User: The target is a helix-turn-helix DNA-binding domain protein from an unclassified Caudoviricetes phage, and the binder is a 92-residue minibinder. Here are the two chains.
Target sequence: MSTASATLGETMTQTREAAIYTAYKAAVKRRRGNDYHSPEVMAIVDVSEKLGISAILVMNIVKAREQKK
Starting binder sequence: MRRISFDEYLEVSVEVLREVDFRARSEDEVHRLLIAKYREHFRRRGVDIDFGDPRYAIRKIARQFHRARRSDDEAILRDFAEMFARVLHDAQ

Predicted structure:
Amino acid sequence: MSTASATLGETMTQTREAAIYTAYKAAVKRRRGNDYHSPEVMAIVDVSEKLGISAILVMNIVKAREQKK
Amino acid sequence: MRRISFDEYLEVSVEVLREVDFRARSEDEVHRLLIAKYREHFRRRGVDIDFGDPRYAIRKIARQFHRARRSDDEAILRDFAEMFARVLHDAQ
Repeated sequence: MSTASATLGETMTQTREAAIYTAYKAAVKRRRGNDYHSPEVMAIVDVSEKLGISAILVMNIVKAREQKK
Repeated sequence: MRRISFDEYLEVSVEVLREVDFRARSEDEVHRLLIAKYREHFRRRGVDIDFGDPRYAIRKIARQFHRARRSDDEAILRDFAEMFARVLHDAQ
């Protein structure tokens, strides 16, 4: 099960990261046009608070995803 | 006052975050200390910085830094310094 299990684990991790990135993009859209500065930074904080995960983890996922574009 | 570059905000943010011992302080104390430290550092650079508009954003980021500051991880410090610098620079 080592190879198949590792591949499934990578897929589940990538699915979780995609969901986090989707939540981030929604938070950015929600923050644009209000009186907050830096919607990207604040969206990271929003997602961290909503999902109960580290802001560092969110930021690293976002950086990786934005870099691949 | 003169326009402050992102790199200068980042340099000051790194200095500020290194000076604060968060382990014995509440989130409100950390927030107030960060504001005071920023004013102190920029005053030495000839700038009286205004935190009116970005104050709420700084408070929320400081809460996340306080929750994350359980180790002397330099990468964590620099990641948060970048977040603070971006907010301050964008609000300028």
How does the starting design sit?

Reply: Two binder helices do the work. On helix 3, A57, K60 and I61 pack around the target's M42, with K60 also on V45 and I61 also on V41. K60 forms a salt bridge with the target's E49, while Q64 hydrogen-bonds to S48 and packs on A55. On helix 4, I76, D79 and F80 pack on the target's I56, M83 covers V41 and M59, and D79 and E82 both form salt bridges with the target's K63. Near the end of that helix, R86 and V87 pack on V41, R86 makes a backbone hydrogen bond to S38, D90 hydrogen-bonds to S38 and A91 rests on H37. Structures and outcomes alike are computed, not measured: each verdict on binding reflects how a structure prediction model scored the interface.

User: The first trial swaps A68E, on helix 3. What happens?

Reply: A68E is predicted to strengthen binding, so it is carried forward as the current lead. A68 had no steady contact with the target. E68 hydrogen-bonds to the target's S54 and to the backbone of A55, and packs on both residues. The likely reason is that a longer, polar side chain can use a polar loop that alanine left alone. There is a cost: D79 loses its salt bridge with the target's K63.

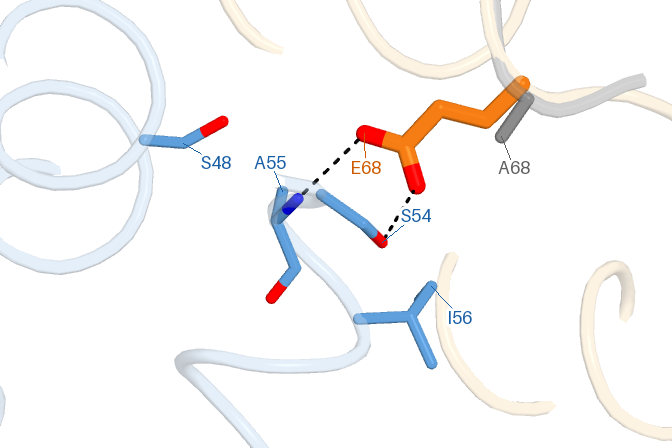
A68E in close-up, with the old side chain in gray, the new one in orange and the target's S48, S54, A55 and I56 in blue. Dashes in these pictures mark polar contacts in a single prediction; the text counts only contacts that most of the models share.

User: The next trial makes two swaps in the current lead: D53H in a loop and V87S on helix 4.

Reply: Together, D53H and V87S are predicted to weaken binding, and the lead stays as it was. D53 only grazed the target's Y36 and H37, and H53 has no steady contact at all. V87 packed on the target's V41; S87 gives that up for a backbone hydrogen bond to S38. Meanwhile R86 and D90 both lose their hydrogen bonds to S38. Serine is small and polar, so it probably makes a poor partner for an oily valine, though the pair was not separated.

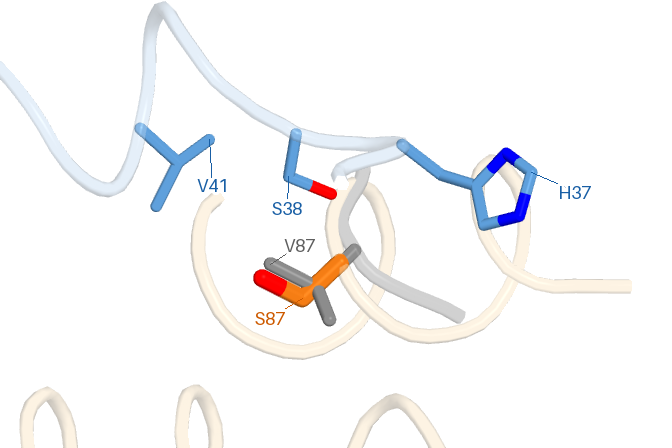
V87S in close-up, with the target's H37, S38 and V41.

User: Now D79F and D90P, both on helix 4.

Reply: D79F with D90P is predicted to weaken binding by a wide margin, so neither is kept. F79 packs on the target's A55, I56 and M59, one residue more than D79 reached. P90, however, has no steady contact, where D90 hydrogen-bonded to S38. Nearby, F80 comes off I56, M83 comes off M59 and E82 loses its salt bridge with K63. The bulky ring at 79 may be pushing its neighbors aside, but P90 could be just as responsible.

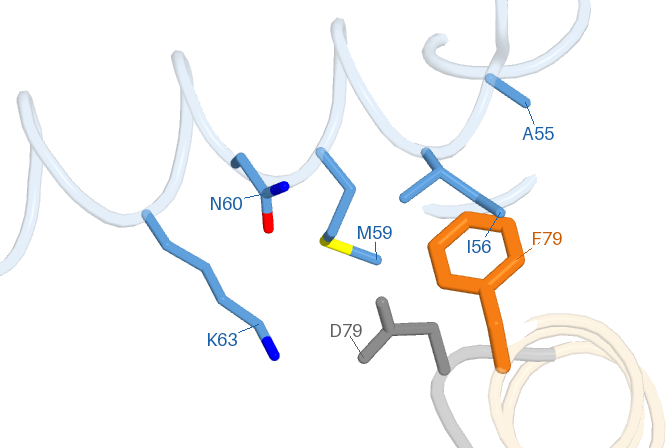
D79F in close-up, with the target's A55, I56, M59, N60 and K63.

User: What about A57V together with E68R, both on helix 3?

Reply: A57V plus E68R is predicted to weaken binding severely; the lead holds. In that lead, A57 packs on the target's M42, and E68 holds S54 and A55. The model does not settle on a reliable placement for the double variant, so there are no new contacts to interpret. Nor can the trial say which swap did the damage.

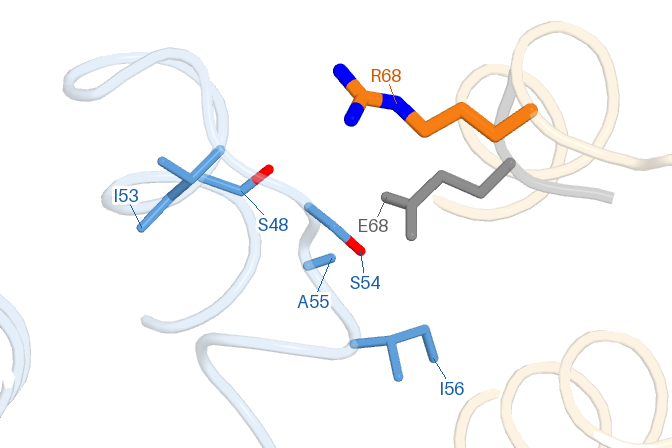
E68R in close-up, with the target's S48, I53, S54, A55 and I56.

User: And D79N on its own?

Reply: D79N is predicted to leave binding about the same, so the lead is not replaced. N79 packs on the target's I56 and M59, just as D79 did, and I61 picks up packing on M42. Aspartate and asparagine are close in size. The lost charge probably matters little because D79 had no salt bridge left in the current lead.

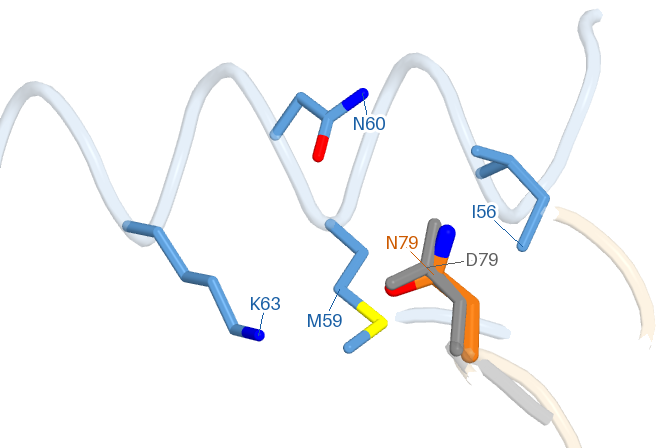
D79N in close-up, with the target's I56, M59, N60 and K63.

User: Next come E68R on helix 3 and F80I on helix 4.

Reply: E68R with F80I is predicted to weaken binding greatly, and both are dropped. E68's hydrogen bonds to S54 and the A55 backbone vanish, leaving R68 merely brushing the target's I53 and S54. F80 packed on I56, but I80 hardly reaches it. Binder R63 also loses its salt bridge with the target's E49, while Q64 gains packing on V45. Isoleucine is smaller than phenylalanine and lacks its ring, which may explain the thinner contact at 80; how the loss divides between the two swaps is unknown.

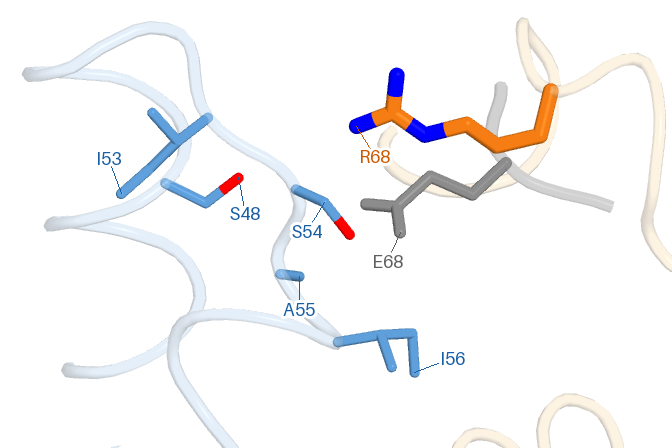
E68R in close-up, with the target's S48, I53, S54, A55 and I56.

User: Then Q64E on helix 3 with D79S on helix 4?

Reply: Q64E and D79S together are predicted to weaken binding, so the lead is unchanged. E64 does hydrogen-bond to the target's S48 and pack on V45, where Q64 had only light contacts. But it also sets a negative charge close to the target's E49, and that repulsion is a plausible cost. S79 keeps I56 but loses M59, and E68 no longer packs on A55. Either swap could be to blame.

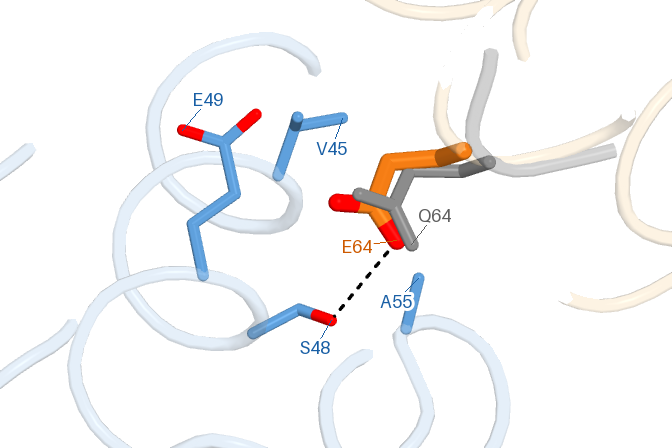
Q64E in close-up, with the target's V45, S48, E49 and A55.

User: M83Y, alone on helix 4?

Reply: M83Y is predicted to weaken binding by a large amount, and M83 stays. The methionine packed on the target's V41 and M59. Y83 packs on V41, M42 and V45 instead, but the whole binder has settled into a different pose. Tyrosine's rigid ring may not fit where a flexible methionine did, so a longer list of packing partners is no gain here.

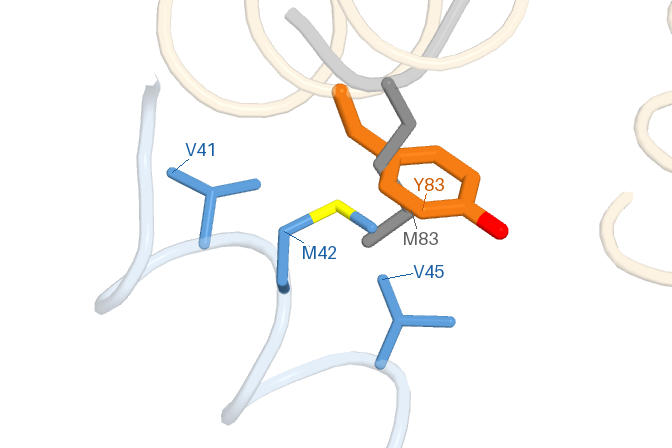
M83Y in close-up, with the old binder laid onto the new pose and the target's V41, M42 and V45 shown.

User: The following trial swaps E82Y and D90Y, again on helix 4.

Reply: E82Y with D90Y is predicted to weaken binding, and neither enters the lead. E82 had a salt bridge with the target's K63; Y82, which carries no charge to pair with that lysine, only skims M59 and K63. Y90 packs on H37, S38 and P39, yet D90's hydrogen bond to S38 is gone, as is R86's backbone one. The trial does not show which swap costs more.

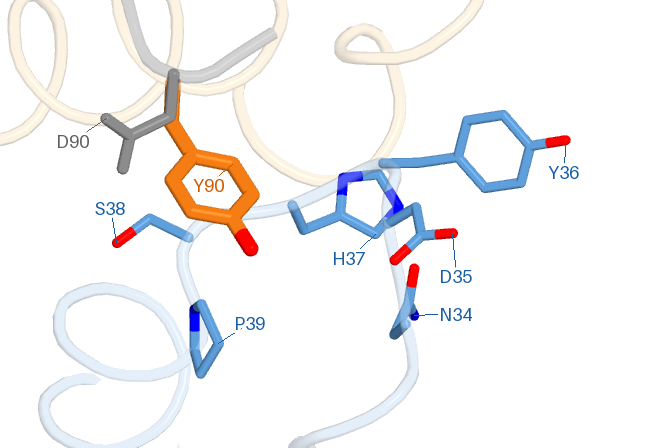
D90Y in close-up, with the target's N34, D35, Y36, H37, S38 and P39.

User: What do A57S on helix 3 and D79Q on helix 4 do?

Reply: A57S plus D79Q is predicted to strengthen binding, so both are carried forward in a new current lead. Q79 still packs on the target's I56 and adds a hydrogen bond to N60, though it gives up M59. S57 touches M42 more lightly than A57 did. Around them, I61 packs on M42, and Q64 packs on V45 and hydrogen-bonds to E49, while R86 loses its backbone hydrogen bond to S38. Glutamine's extra length may be what lets it bond with N60, but the credit cannot be split between the swaps.

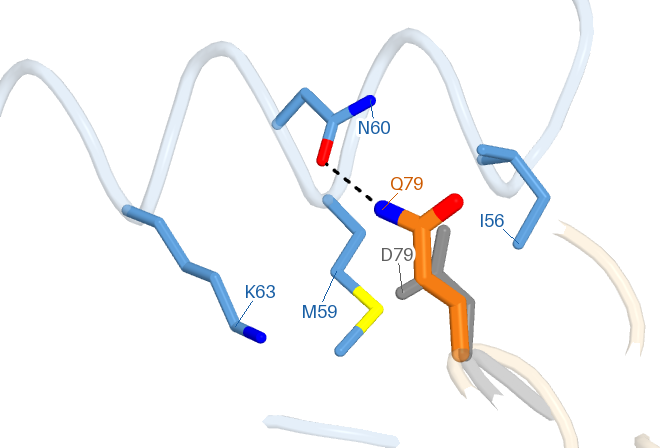
D79Q in close-up, with the target's I56, M59, N60 and K63.

User: On that new lead, what does Q64H do alone?

Reply: Q64H is predicted to weaken binding drastically, and Q64 stays for now. It had packed on the target's V45 and hydrogen-bonded to E49. With H64 the model finds no placement it trusts, so the contacts offer no explanation.

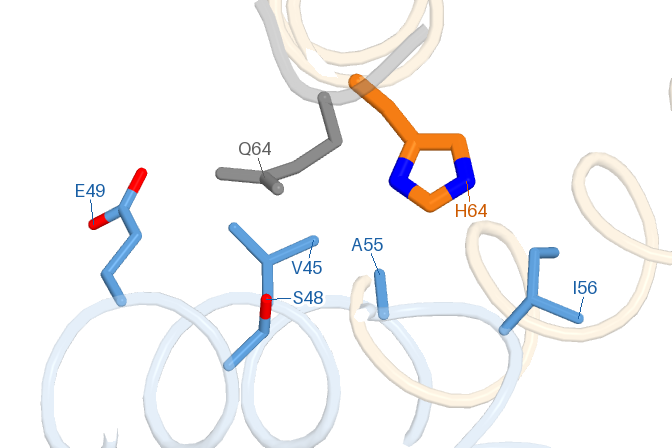
Q64H in close-up, with the variant laid onto the earlier design's pose and the target's V45, S48, E49, A55 and I56 shown.

User: And if Q64H comes with K60R, one turn earlier on helix 3?

Reply: K60R with Q64H is predicted to strengthen binding, and the pair becomes part of the new current lead. R60 keeps K60's packing on the target's M42 and V45 and forms salt bridges with D46 and E49, despite sitting near the like-charged R31. H64 hydrogen-bonds to E49 and packs on E49 and A55. S57 now hydrogen-bonds to H37, and E68 adds the backbone of I56. Arginine's positive charge suits this acidic patch. Since H64 alone fared so badly, its value appears to depend on R60; K60R alone is untested.

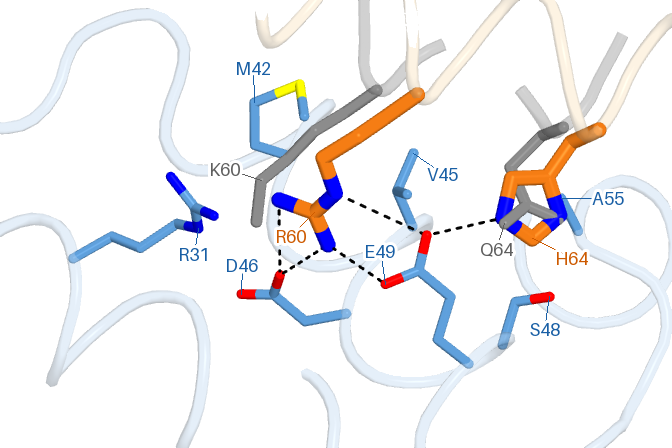
K60R and Q64H in close-up, with the target's R31, M42, V45, D46, S48, E49 and A55.

User: Now F80Y on helix 4.

Reply: F80Y is predicted to weaken binding, so F80 remains. Y80 still packs on the target's I56, but S57 loses both its hydrogen bond to H37 and its packing on M42, and H64 comes off A55. A polar hydroxyl beside oily I56 is a possible cause, though the contacts do not prove it.

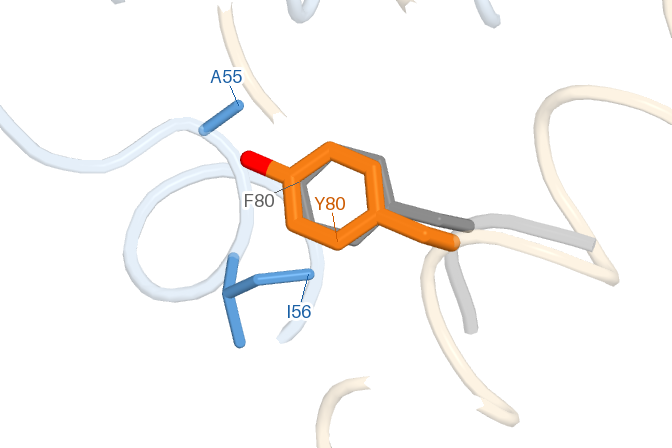
F80Y in close-up, with the target's A55 and I56.

User: D7E on helix 1, with D90A on helix 4?

Reply: D7E plus D90A is predicted to weaken binding heavily, and the lead stands. Residue 7 has no steady target contact before or after. D90 hydrogen-bonded to the target's S38; A90, whose side chain cannot form such a bond, barely meets it. The pose shifts too, and E68 loses its packing on S54 and A55. Losing the D90 bond is the more visible change, but D7E is not ruled out.

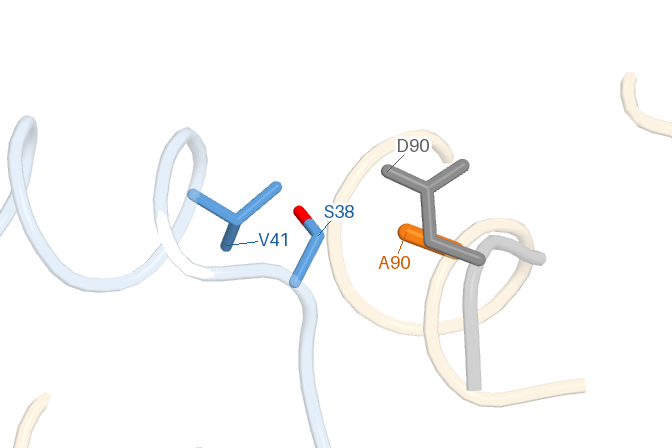
D90A in close-up, with the old binder laid onto the new pose and the target's S38 and V41 shown.

User: Next, R60Q and H64S on helix 3.

Reply: R60Q with H64S is predicted to weaken binding, so R60 and H64 are kept. Q60 hydrogen-bonds to the target's R31, D46 and E49, and packs on M42, V45 and E49, but it has no charge with which to replace the salt bridges. S64 makes only faint contact with V45 and A55, and S57 lets go of H37 and M42. The two effects are not separated.

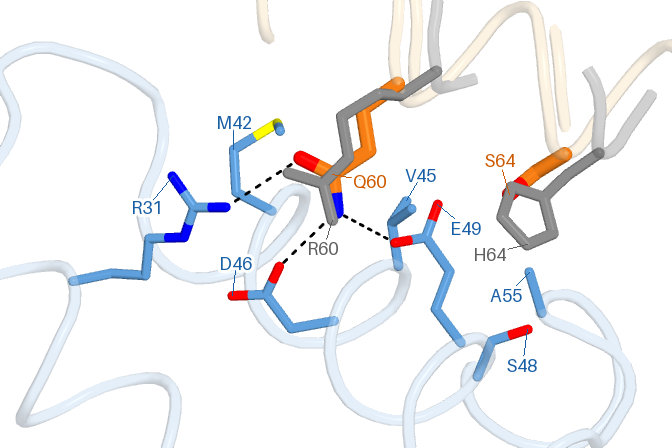
R60Q and H64S in close-up, with the target's R31, M42, V45, D46, S48, E49 and A55.

User: And P54S with I61K, also on helix 3?

Reply: P54S plus I61K is predicted to weaken binding very strongly; the lead is untouched. P54 barely met the target's H37, whereas I61 packed on M42. No trustworthy pose emerges for the variant. A charged lysine facing an oily methionine is a plausible problem, but P54S came along with it.

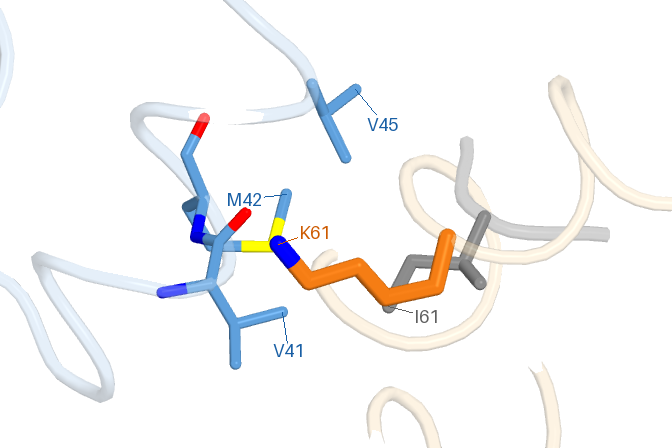
I61K in close-up, with the variant laid onto the earlier design's pose and the target's V41, M42 and V45 shown.

User: So which design comes out best overall?

Reply: It is the lead from the K60R and Q64H trial, which carries A57S, K60R, Q64H, A68E and D79Q. Its predicted binding is far stronger than the starting design's, and its modelled interface is confident. Whether it really binds is unknown.
Final binder sequence: MRRISFDEYLEVSVEVLREVDFRARSEDEVHRLLIAKYREHFRRRGVDIDFGDPRYSIRRIARHFHRERRSDDEAILRQFAEMFARVLHDAQ

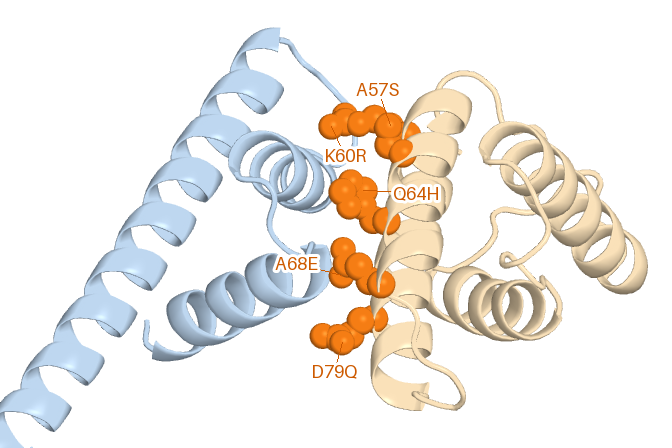
The whole final complex, with the target in pale blue, the binder in pale orange and the side chains that differ from the start as orange spheres.

User: What does this target want from a binder, then?

Reply: The predictions favor two helices with distinct jobs. On helix 3, position 60 calls for a positive charge facing the target's D46 and E49, with arginine in the best design. Position 64 depends on its surroundings: histidine is favored beside R60 but not beside K60. Position 68 wants glutamate for S54 and the backbone around A55; arginine there did badly twice, each time with a partner swap. I61 is best left oily against M42, although lysine was tried only alongside P54S.

On helix 4, keep F80 against I56 and M83 against V41 and M59, since tyrosine alone hurt at either position. Position 79 tolerates asparagine, and glutamine there belongs to a winning pair. E82 suits the target's K63, and D90 suits S38: proline, tyrosine and alanine at 90 all came with losses, though never alone. The predictions advise against adding bulk just to gain contacts, placing negative charge near E49, or trading away the polar hold on S38.